Target: an exonuclease from Moraxellaceae (possibly one domain of it).

Target sequence: MNFVTIDVETANSDVGSICQIGLAKYLNGKLIDTYSTLILPQTSFSRQNIEVHGITSSMVKDAPSMYDIYGQILKLGLS

Starting binder, a 72-residue minibinder: MKKEEAKKKIVDILNEAVTSEDYDEKLDEAERILEELSEEHPKDSQVFSLYSLLAIYRSAKGDEKVILKFSS

In silico complex, binder last:
């Protein structure tokens, strides 16, 4: 089975407040490629979300925004 | 509908698309909500993140499945 997984962590309860994304591509059930990056969510972090995933605002201070890496993410999802 | 409800509905539609016979129609529905959200809330920078997820779904359609998981 061929599939792509998208694993997302969010900074707060806003589902668009993405602070980490992980992509994994599978071909015939075999993992063939991965990509993972922290993302500057351009919003605040809630304590509840930090307790779940351990990502803090200081960790993403210099991370690219989703806008900055959009094209690279698409290339990994396609190939 | 409220901004946050619209965002959650978009994610729900994306999750439903994985098992839908009408994959592209589900993505069209999510995009219509995103377009309304962008018009009503032009300064919400999180909306672009949802457009990015939709774009991944559109690029991976066909015999590839896209599985979205929020851990938080």
């Amino acid at each position: 089975m061929n599939f792509v997984t998208i694993d997302v962590e969010t900074a707060n309860s806003d589902v668009g407040s993405i602070c980490q994304i992980g992509l994994a591509k599978y071909l015939n059930g075999k993992l063939i490629d991965t990509y993972s990056t922290l993302i500057l969510p351009q919003t605040s972090f809630s304590r509840q979300n930090i307790e779940v995933h351990g990502i803090t605002s200081s960790m993403v201070k210099d991370a690219p925004s989703m806008y900055d890496i959009y094209g690279q993410i698409l290339k990994l999802g396609l190939s | 509908m409220k901004k946050e409800e619209a965002k959650k509905k978009i994610v729900d539609i994306l999750n439903e698309a994985v098992t839908s016979e009408d994959y592209d129609e589900k993505l069209d529905e999510a995009e219509r909500i995103l377009e309304e959200l962008s018009e009503e809330h032009p300064k919400d920078s999180q909306v672009f993140s949802l457009y990015s997820l939709l774009a991944i779904y559109r690029s991976a359609k066909g015999d590839e499945k896209v599985i979205l998981k929020f851990s938080s």

The structures and the effects on binding are all computed; none has been measured in an experiment.

## Design 1: Leu50Pro

Leu50 sits in the binder's third helix, where it packs against the target's Gly16. The mutation puts proline there. Is the Leu50Pro variant predicted to strengthen or weaken binding to the target?

Prediction: Predicted to weaken it, by a large margin. The model no longer settles on a confident placement for residue 50 against the target. Proline disrupts helices, which is the likely reason. The starting design remains the working design.

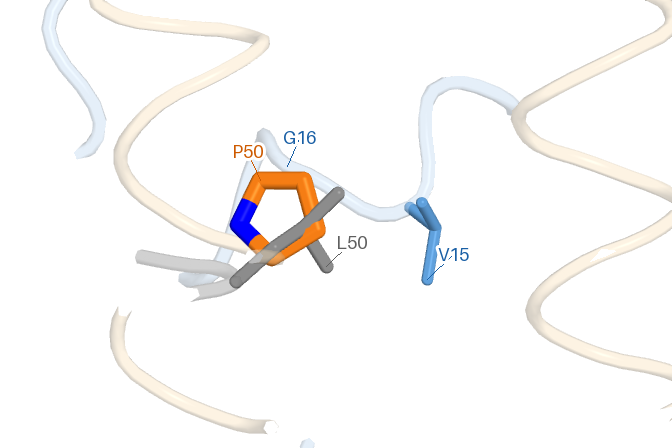
Leu50Pro in close-up, with the old side chain in gray, the new one in orange and the target's Val15 and Gly16 in blue. Dashes in these pictures mark polar contacts in a single prediction; the text goes by what most predictions agree on, which may be fewer bonds.

## Design 2: Asp44Val, Ile56Leu and Phe70Met

Three mutations arrive together. Asp44, in a loop, lies near the target's Asp14, which has the same charge. Ile56, in helix 3, packs on the target's Ile6 and Ile73. Phe70, in the binder's strand, packs on the target's Val8, Thr10 and Val15. Does this combination favour binding or disfavour it?

Prediction: Disfavours it, strongly. None of the three new residues is placed with confidence, so there are no contacts to explain the result. Met70 does lack the aromatic ring of Phe70, but the loss can't be pinned on any one mutation. The working design is unchanged.

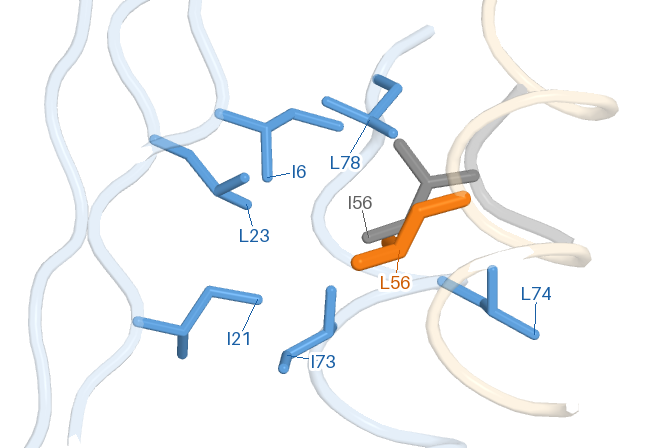
Ile56Leu in close-up, with the target's Ile6, Ile21, Leu23, Ile73, Leu74 and Leu78.

## Design 3: Lys69Asn

Lys69 lies in the binder's strand, and its backbone hydrogen-bonds with the backbone of the target's Ile6 and Val8. Is this binder improved by Lys69Asn?

Prediction: It appears so; binding is expected to be better. Asn69 keeps both backbone pairings and adds a hydrogen bond to the target's Asp7. That extra polar contact is the likely reason. Asn69 is carried forward into the working design.

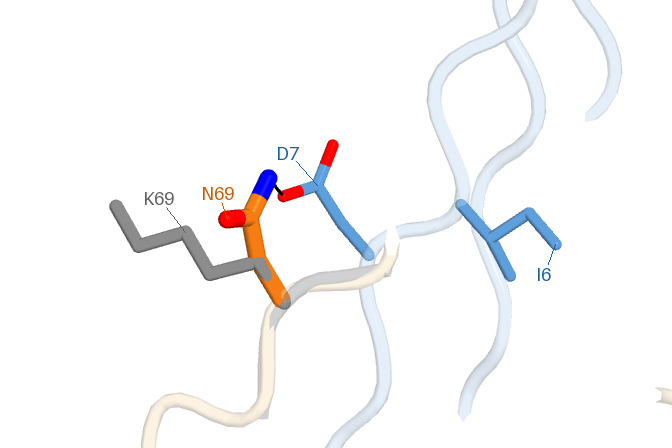
Lys69Asn in close-up, with the target's Ile6 and Asp7.

## Design 4: Leu50Ile

Position 50 in helix 3 comes up again. In the working design, Leu50 packs on the target's Val15 and Gly16, and isoleucine now replaces it. Is the Leu50Ile variant predicted to strengthen or weaken binding to the target?

Prediction: Predicted to weaken it. Ile50 still packs on Val15 and Gly16, so its own contacts don't explain the result. Nearby, the binder's Gln46 loses its packing on the target's Ser17. Perhaps the different branching of isoleucine fits less well here. Leu50 stays.

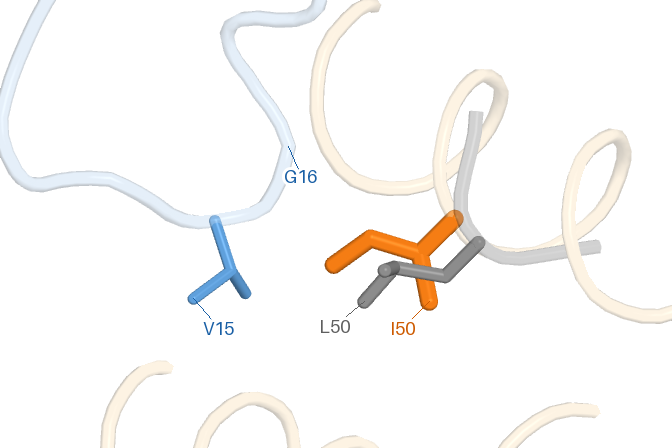
Leu50Ile in close-up, with the target's Val15 and Gly16.

## Design 5: Phe48Trp, Leu53Phe and Asn69Phe

Phe48, in helix 3, packs on the target's Met66, Tyr67 and Tyr70. Leu53, in the same helix, packs on Ile6 and Ile18. Asn69, in the strand, hydrogen-bonds to Asp7 and pairs with the backbone of Ile6 and Val8. Does replacing all three with large aromatics favour binding or disfavour it?

Prediction: Disfavours it. Trp48 keeps only the contact with Tyr67, while Phe53 adds one with Val8. Phe69 keeps its backbone pairing and packs on Thr5 and Asp7, but cannot replace the lost hydrogen bond. The binder's Leu50 also lets go of Val15 and Gly16. The added bulk may be hard to fit, though the three effects can't be separated. None is kept.

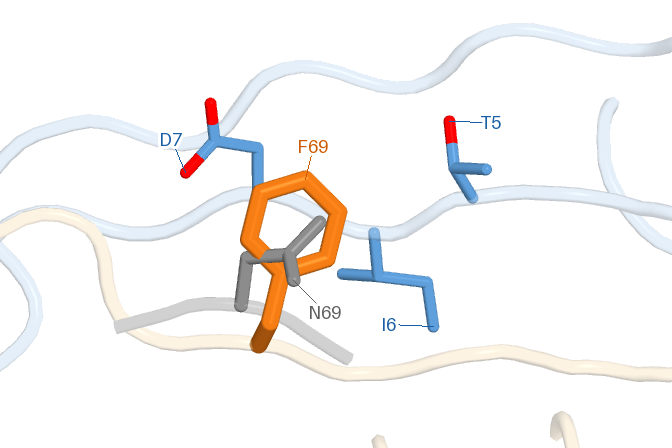
Asn69Phe in close-up, with the target's Thr5, Ile6 and Asp7.

## Design 6: Ser49Lys

Ser49, in helix 3, hydrogen-bonds to the backbone of the target's Gly16 and packs on Gly16 and Ile18. Is this binder improved by Ser49Lys?

Prediction: It appears not; binding is expected to worsen greatly. The model finds no trustworthy placement for Lys49. Lysine is much longer than serine and carries a charge, so it probably doesn't fit where a small side chain sat close to the target. Ser49 stays.

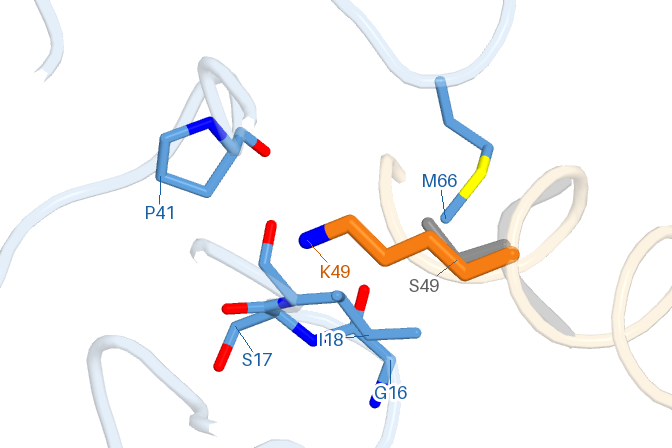
Ser49Lys in close-up, the variant laid onto the earlier design's pose, with the target's Gly16, Ser17, Ile18, Pro41 and Met66.

## Design 7: Ile56Val, Ile67Lys and Ser71Arg

Ile56 packs on the target's Ile6 and Ile73. Ile67, in the strand, pairs through its backbone with Val4 and Ile6. Ser71, in the loop after the strand, pairs with the backbone of Val8 and hydrogen-bonds to Glu9. Is the triple mutant predicted to strengthen or weaken binding to the target?

Prediction: Predicted to weaken it, and by a lot. Yet Val56 holds both of its contacts, Lys67 keeps its pairing and touches Thr5, and Arg71 forms a salt bridge with Glu9. Elsewhere, the binder's Ser49 and Leu53 lose Ile18, and Lys61 loses a hydrogen bond to the backbone of Leu78. These changes don't clearly account for so large a drop. The working design stands.

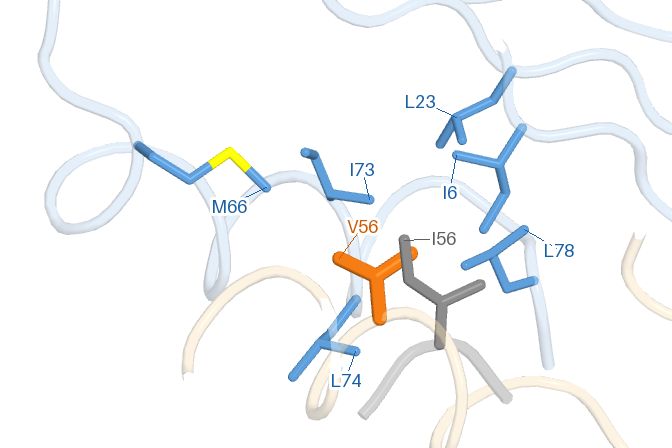
Ile56Val in close-up, with the target's Ile6, Leu23, Met66, Ile73, Leu74 and Leu78.

## Design 8: Lys7Glu, Ser52Val and Lys65Leu

Lys7, in the first helix, forms a salt bridge with the target's Asp14. Ser52, in helix 3, packs on Met66 and Tyr70. Lys65, at the start of the strand, pairs through its backbone with Asn2 and Val4. Does this combination favour binding or disfavour it?

Prediction: Favours it, by a large margin. Glu7 now sits near Asp14 with the same charge, but the binder's Lys3 forms a salt bridge with Asp14 and its Glu4 hydrogen-bonds to Ser13. Val52 keeps its contacts, and Leu65 keeps its pairing and adds packing on Met1. More hydrophobic surface at 52 and 65 may help, though no mutation is tested alone. All three join the working design.

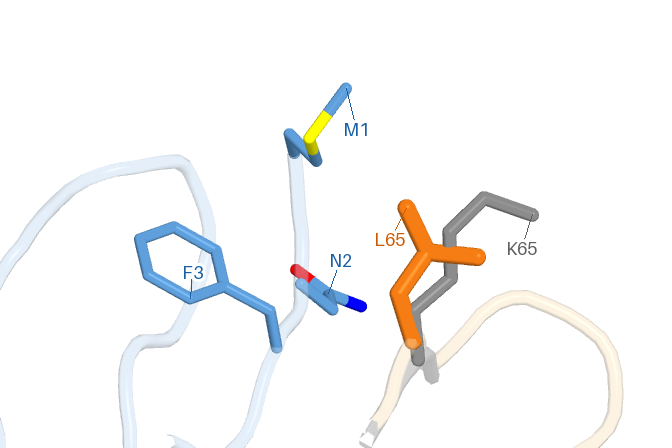
Lys65Leu in close-up, with the target's Met1, Asn2 and Phe3.

## Design 9: Gln46Asn

Gln46, in helix 3, packs on the target's Asp14, Gly16, Ser17 and Thr43, and hydrogen-bonds to the backbone of Pro41. Is this binder improved by Gln46Asn?

Prediction: It appears not; binding is expected to stay about the same. The shorter Asn46 gives up Pro41 and Thr43 but gains a hydrogen bond to Asp14. One polar contact may simply make up for another. Gln46 stays.

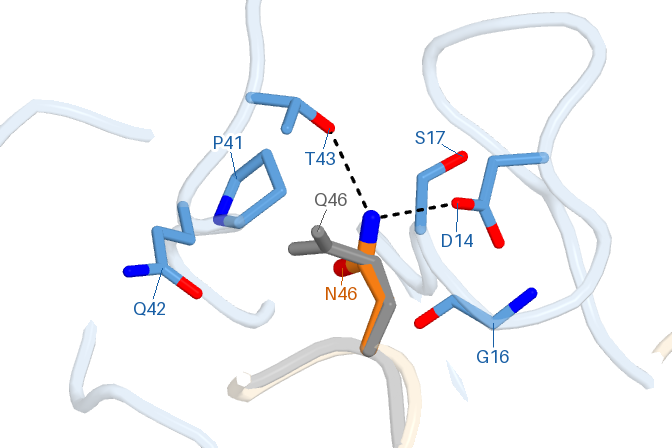
Gln46Asn in close-up, with the target's Asp14, Gly16, Ser17, Pro41, Gln42 and Thr43.

## Design 10: Tyr51Gln, Ile56Val and Ser72Asn

Tyr51, in helix 3, has no steady contact with the target. Ile56 packs on the target's Ile6 and Ile73. Ser72, the last residue, hydrogen-bonds to Thr10 and packs on the target's Val52 and His53. Is the triple mutant predicted to strengthen or weaken binding to the target?

Prediction: Neither; predicted binding stays about the same. Gln51 still makes no steady contact, Val56 keeps Ile6 but loses Ile73, and Asn72 has only weak contacts with Thr10, Asn49 and Val52 of the target. The binder's own Val52 picks up Ile73, which may offset part of the loss, but the contacts don't fully explain the even result. None is kept.

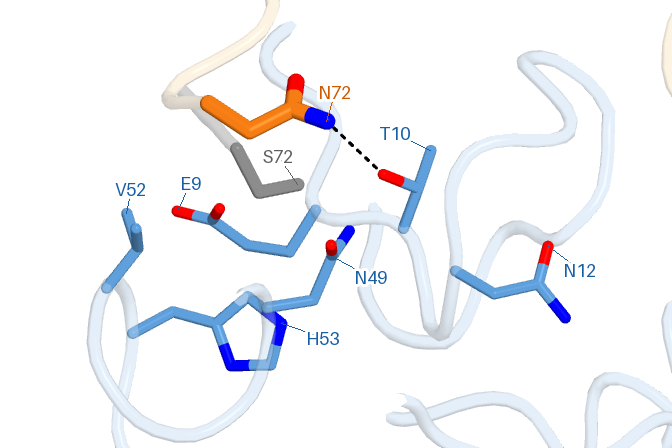
Ser72Asn in close-up, with the target's Glu9, Thr10, Asn12, Asn49, Val52 and His53.

## Design 11: Glu7Ile

Glu7, in helix 1, lies close to the target's Asp14, another negative charge. The mutation replaces it with a neutral, hydrophobic residue. Does Glu7Ile favour binding or disfavour it?

Prediction: Disfavours it, strongly. Removing the like charge might have seemed helpful, but the binder shifts on the target and Ile7 finds no steady contact. The binder's Lys3 loses its salt bridge with Asp14, and Glu4 its hydrogen bond to Ser13. A hydrophobic side chain probably suits this polar patch poorly. Glu7 stays.

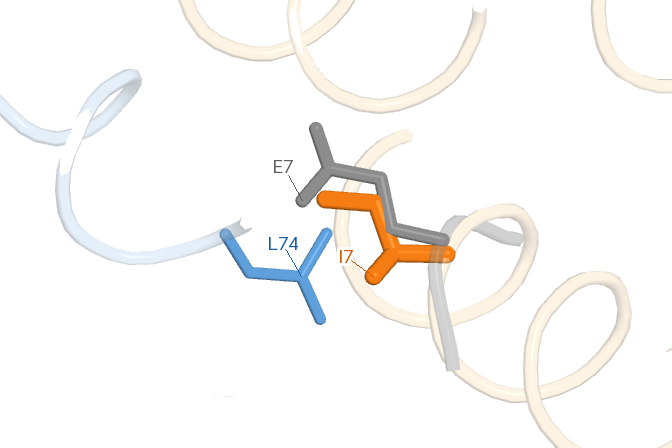
Glu7Ile in close-up, the old binder laid onto the new pose, with the target's Leu74.

## Design 12: Val52Ala, Ser71Arg and Ser72Asn

The binder's Val52 packs on the target's Met66 and Tyr70. Ser71 pairs with the backbone of Val8 and hydrogen-bonds to Glu9. Ser72 hydrogen-bonds to Thr10 and packs on the target's Val52 and His53. Is this binder improved by the three mutations?

Prediction: It appears not; binding is expected to worsen greatly. Ala52 keeps both contacts. Arg71 gains a salt bridge with Glu9 and a hydrogen bond to the backbone of the target's Val52, while Asn72 bonds to Thr10 and the backbone of Ser13. Against this, the binder's Glu4 loses its contacts with Ser13 and Asp14. The smaller Ala52 may also bury less surface, but the contacts leave the size of the drop unexplained. None is kept.

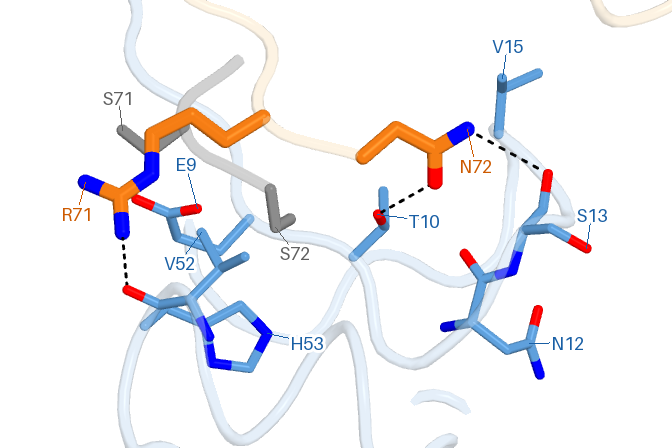
Ser71Arg and Ser72Asn in close-up, with the target's Glu9, Thr10, Asn12, Ser13, Val15, Val52 and His53.

## Design 13: Glu7Phe, Lys61Arg and Leu65Lys

Glu7 lies near the target's Asp14. Lys61, in the loop before the strand, hydrogen-bonds to the backbone of Ser79. Leu65 packs on Met1 and pairs with the backbone of Asn2 and Val4. Is the triple mutant predicted to strengthen or weaken binding to the target?

Prediction: Predicted to weaken it, by a large margin. Phe7 packs on Asp14 and Val15, but the binder's Lys3 loses its salt bridge with Asp14. Arg61 makes no steady contact, and Lys65 keeps its pairing but drops Met1. Lost charge pairing and lost hydrophobic packing both plausibly contribute, in unknown shares. The working design is unchanged.

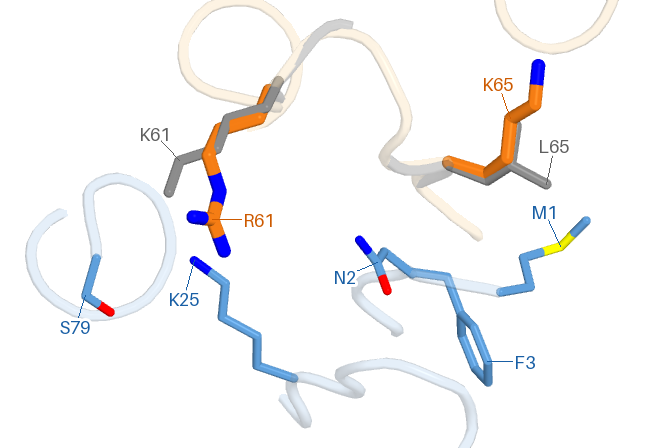
Lys61Arg and Leu65Lys in close-up, with the target's Met1, Asn2, Phe3, Lys25 and Ser79.

## Design 14: Glu64Phe, Val66Gln and Asn69Lys

Glu64, just before the strand, forms a salt bridge with the target's Lys25 and packs on Asn2, Phe3 and Val4. Val66 packs on Ile6. Asn69 hydrogen-bonds to Asp7 and pairs with the backbone of Ile6 and Val8. Does this combination favour binding or disfavour it?

Prediction: Disfavours it, strongly. Phe64 keeps only Val4, Gln66 still packs on Ile6, and Lys69 keeps only the pairing with Val8. Losing the salt bridge with Lys25 is one likely cause, but the three mutations can't be told apart. None is kept.

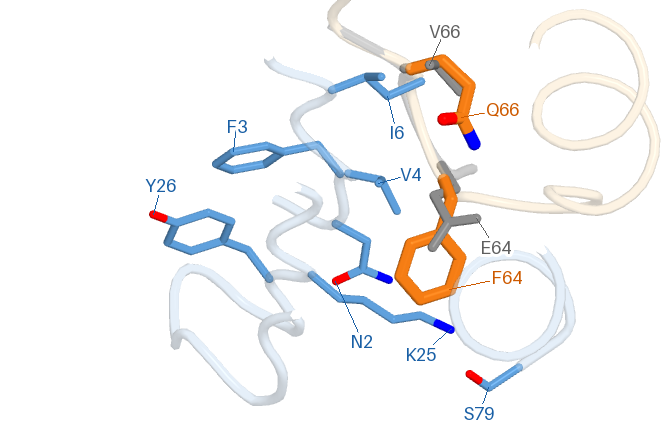
Glu64Phe and Val66Gln in close-up, with the target's Asn2, Phe3, Val4, Ile6, Lys25, Tyr26 and Ser79.

## Design 15: Ser45Gly, Asp63Pro and Leu68Ile

Ser45, at the start of helix 3, hydrogen-bonds to the target's Gln42. Asp63, in a loop, hydrogen-bonds to Asn2. Leu68, in the strand, packs on Ile6. Is this binder improved by the three mutations?

Prediction: It appears not; binding is expected to worsen greatly. Gly45 has only a faint contact with Gln42, and Pro63 has no steady one. Ile68 still packs on Ile6. The two lost hydrogen bonds are a plausible part of the reason, since neither glycine nor proline has a polar side chain to replace them. The working design stands.

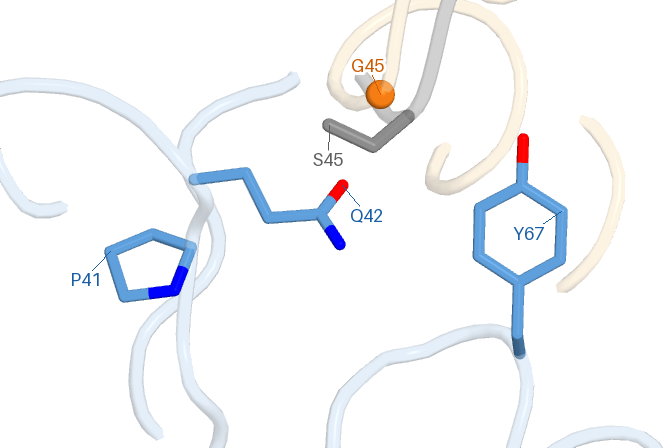
Ser45Gly in close-up, with the target's Pro41, Gln42 and Tyr67.

## Design 16: Tyr57Phe, Asp63Ser and Ser71Ala

Tyr57, in helix 3, makes only slight contact with the target's Ile6. Asp63 hydrogen-bonds to Asn2. Ser71 hydrogen-bonds to Glu9 and pairs with the backbone of Val8. Is the triple mutant predicted to strengthen or weaken binding to the target?

Prediction: Predicted to weaken it. Phe57 now packs on Ile6 and Ser63 on Phe3, while Ala71 keeps only its backbone pairing. The hydrogen bonds to Asn2 and Glu9 are gone, and their loss may outweigh the added packing. None is kept.

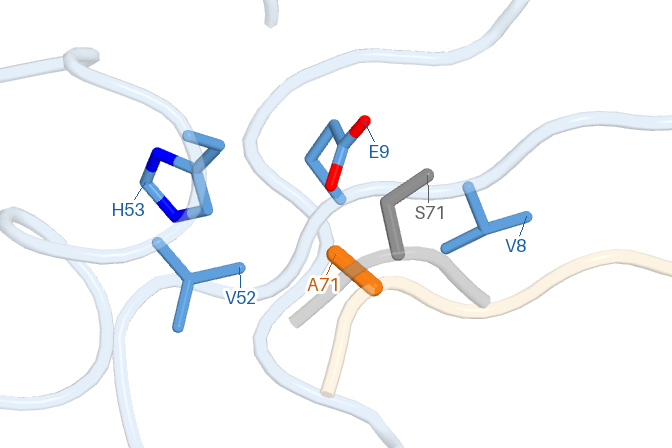
Ser71Ala in close-up, with the target's Val8, Glu9, Val52 and His53.

## Design 17: Leu53Ile

Leu53, in helix 3, packs on the target's Ile6. Does Leu53Ile favour binding or disfavour it?

Prediction: Neither, it seems; binding is expected to stay about the same. Ile53 packs on Ile6 just as Leu53 does. The two side chains are equal in size and similarly hydrophobic, which probably explains the even result. Leu53 stays.

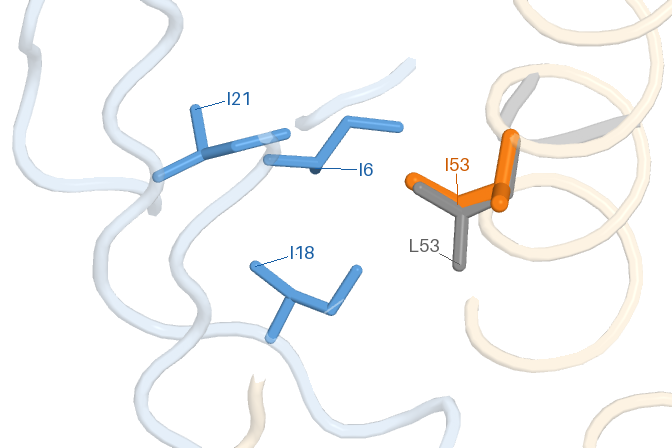
Leu53Ile in close-up, with the target's Ile6, Ile18 and Ile21.

## Design 18: Ile56Thr

Ile56 packs on the target's Ile6 and Ile73, and here threonine replaces it with no other change. Is this binder improved by Ile56Thr?

Prediction: It appears not; binding is expected to worsen greatly. Thr56 makes only weak contacts with Ile6, Leu23, Ile73 and Leu74. Threonine is smaller and more polar than isoleucine, a likely handicap among hydrophobic neighbours. Ile56 stays.

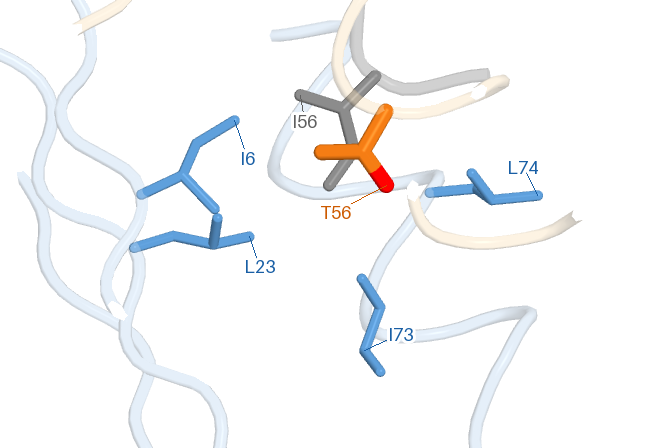
Ile56Thr in close-up, with the target's Ile6, Leu23, Ile73 and Leu74.

## The best design

The best design overall is the one reached in Design 8. It carries Lys7Glu, Ser52Val, Lys65Leu and Lys69Asn, and is predicted to bind far better than the starting design.

Final sequence: MKKEEAEKKIVDILNEAVTSEDYDEKLDEAERILEELSEEHPKDSQVFSLYVLLAIYRSAKGDELVILNFSS

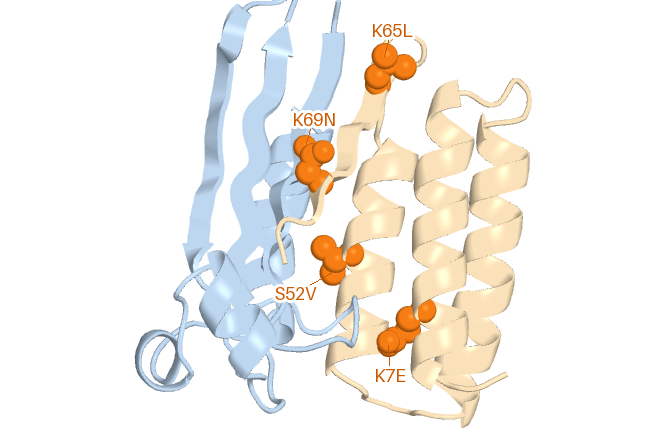
The whole final complex, with the target in pale blue, the binder in pale orange and the side chains that differ from the start as orange spheres.

## What this target wants from a binder

The predictions favour a strand, binder residues 65 to 71, whose backbone pairs with the target's edge from Asn2 to Val8. Within it, Asn69 is the clearest gain, reaching Asp7; Phe and Lys there appear only in weaker combinations. A hydrophobic residue at 65 looks useful, though it was never tested alone.

Helix 3 should present hydrophobic side chains. Ile56 matters most clearly: Thr is strongly disfavoured, while Val gives mixed results in combinations. Leu50 is preferred to Ile, and proline there is to be avoided. Leu and Ile serve equally at 53. Phe48 and Val52 look worth keeping, but their replacements were tested only alongside other mutations. Position 49 wants a small residue such as Ser, not Lys, while 46 accepts either Gln or Asn.

Around the edges, polar and charged residues do the work. Lys3 pairs with Asp14, and Glu64 with Lys25. Glu7 is better left alone, since Ile there is strongly disfavoured, even though Glu7 lies near a like charge. Ser71 also seems best kept: Arg gains a salt bridge with Glu9, yet both combinations containing it are predicted to be far weaker. New contacts alone, then, don't guarantee better predicted binding.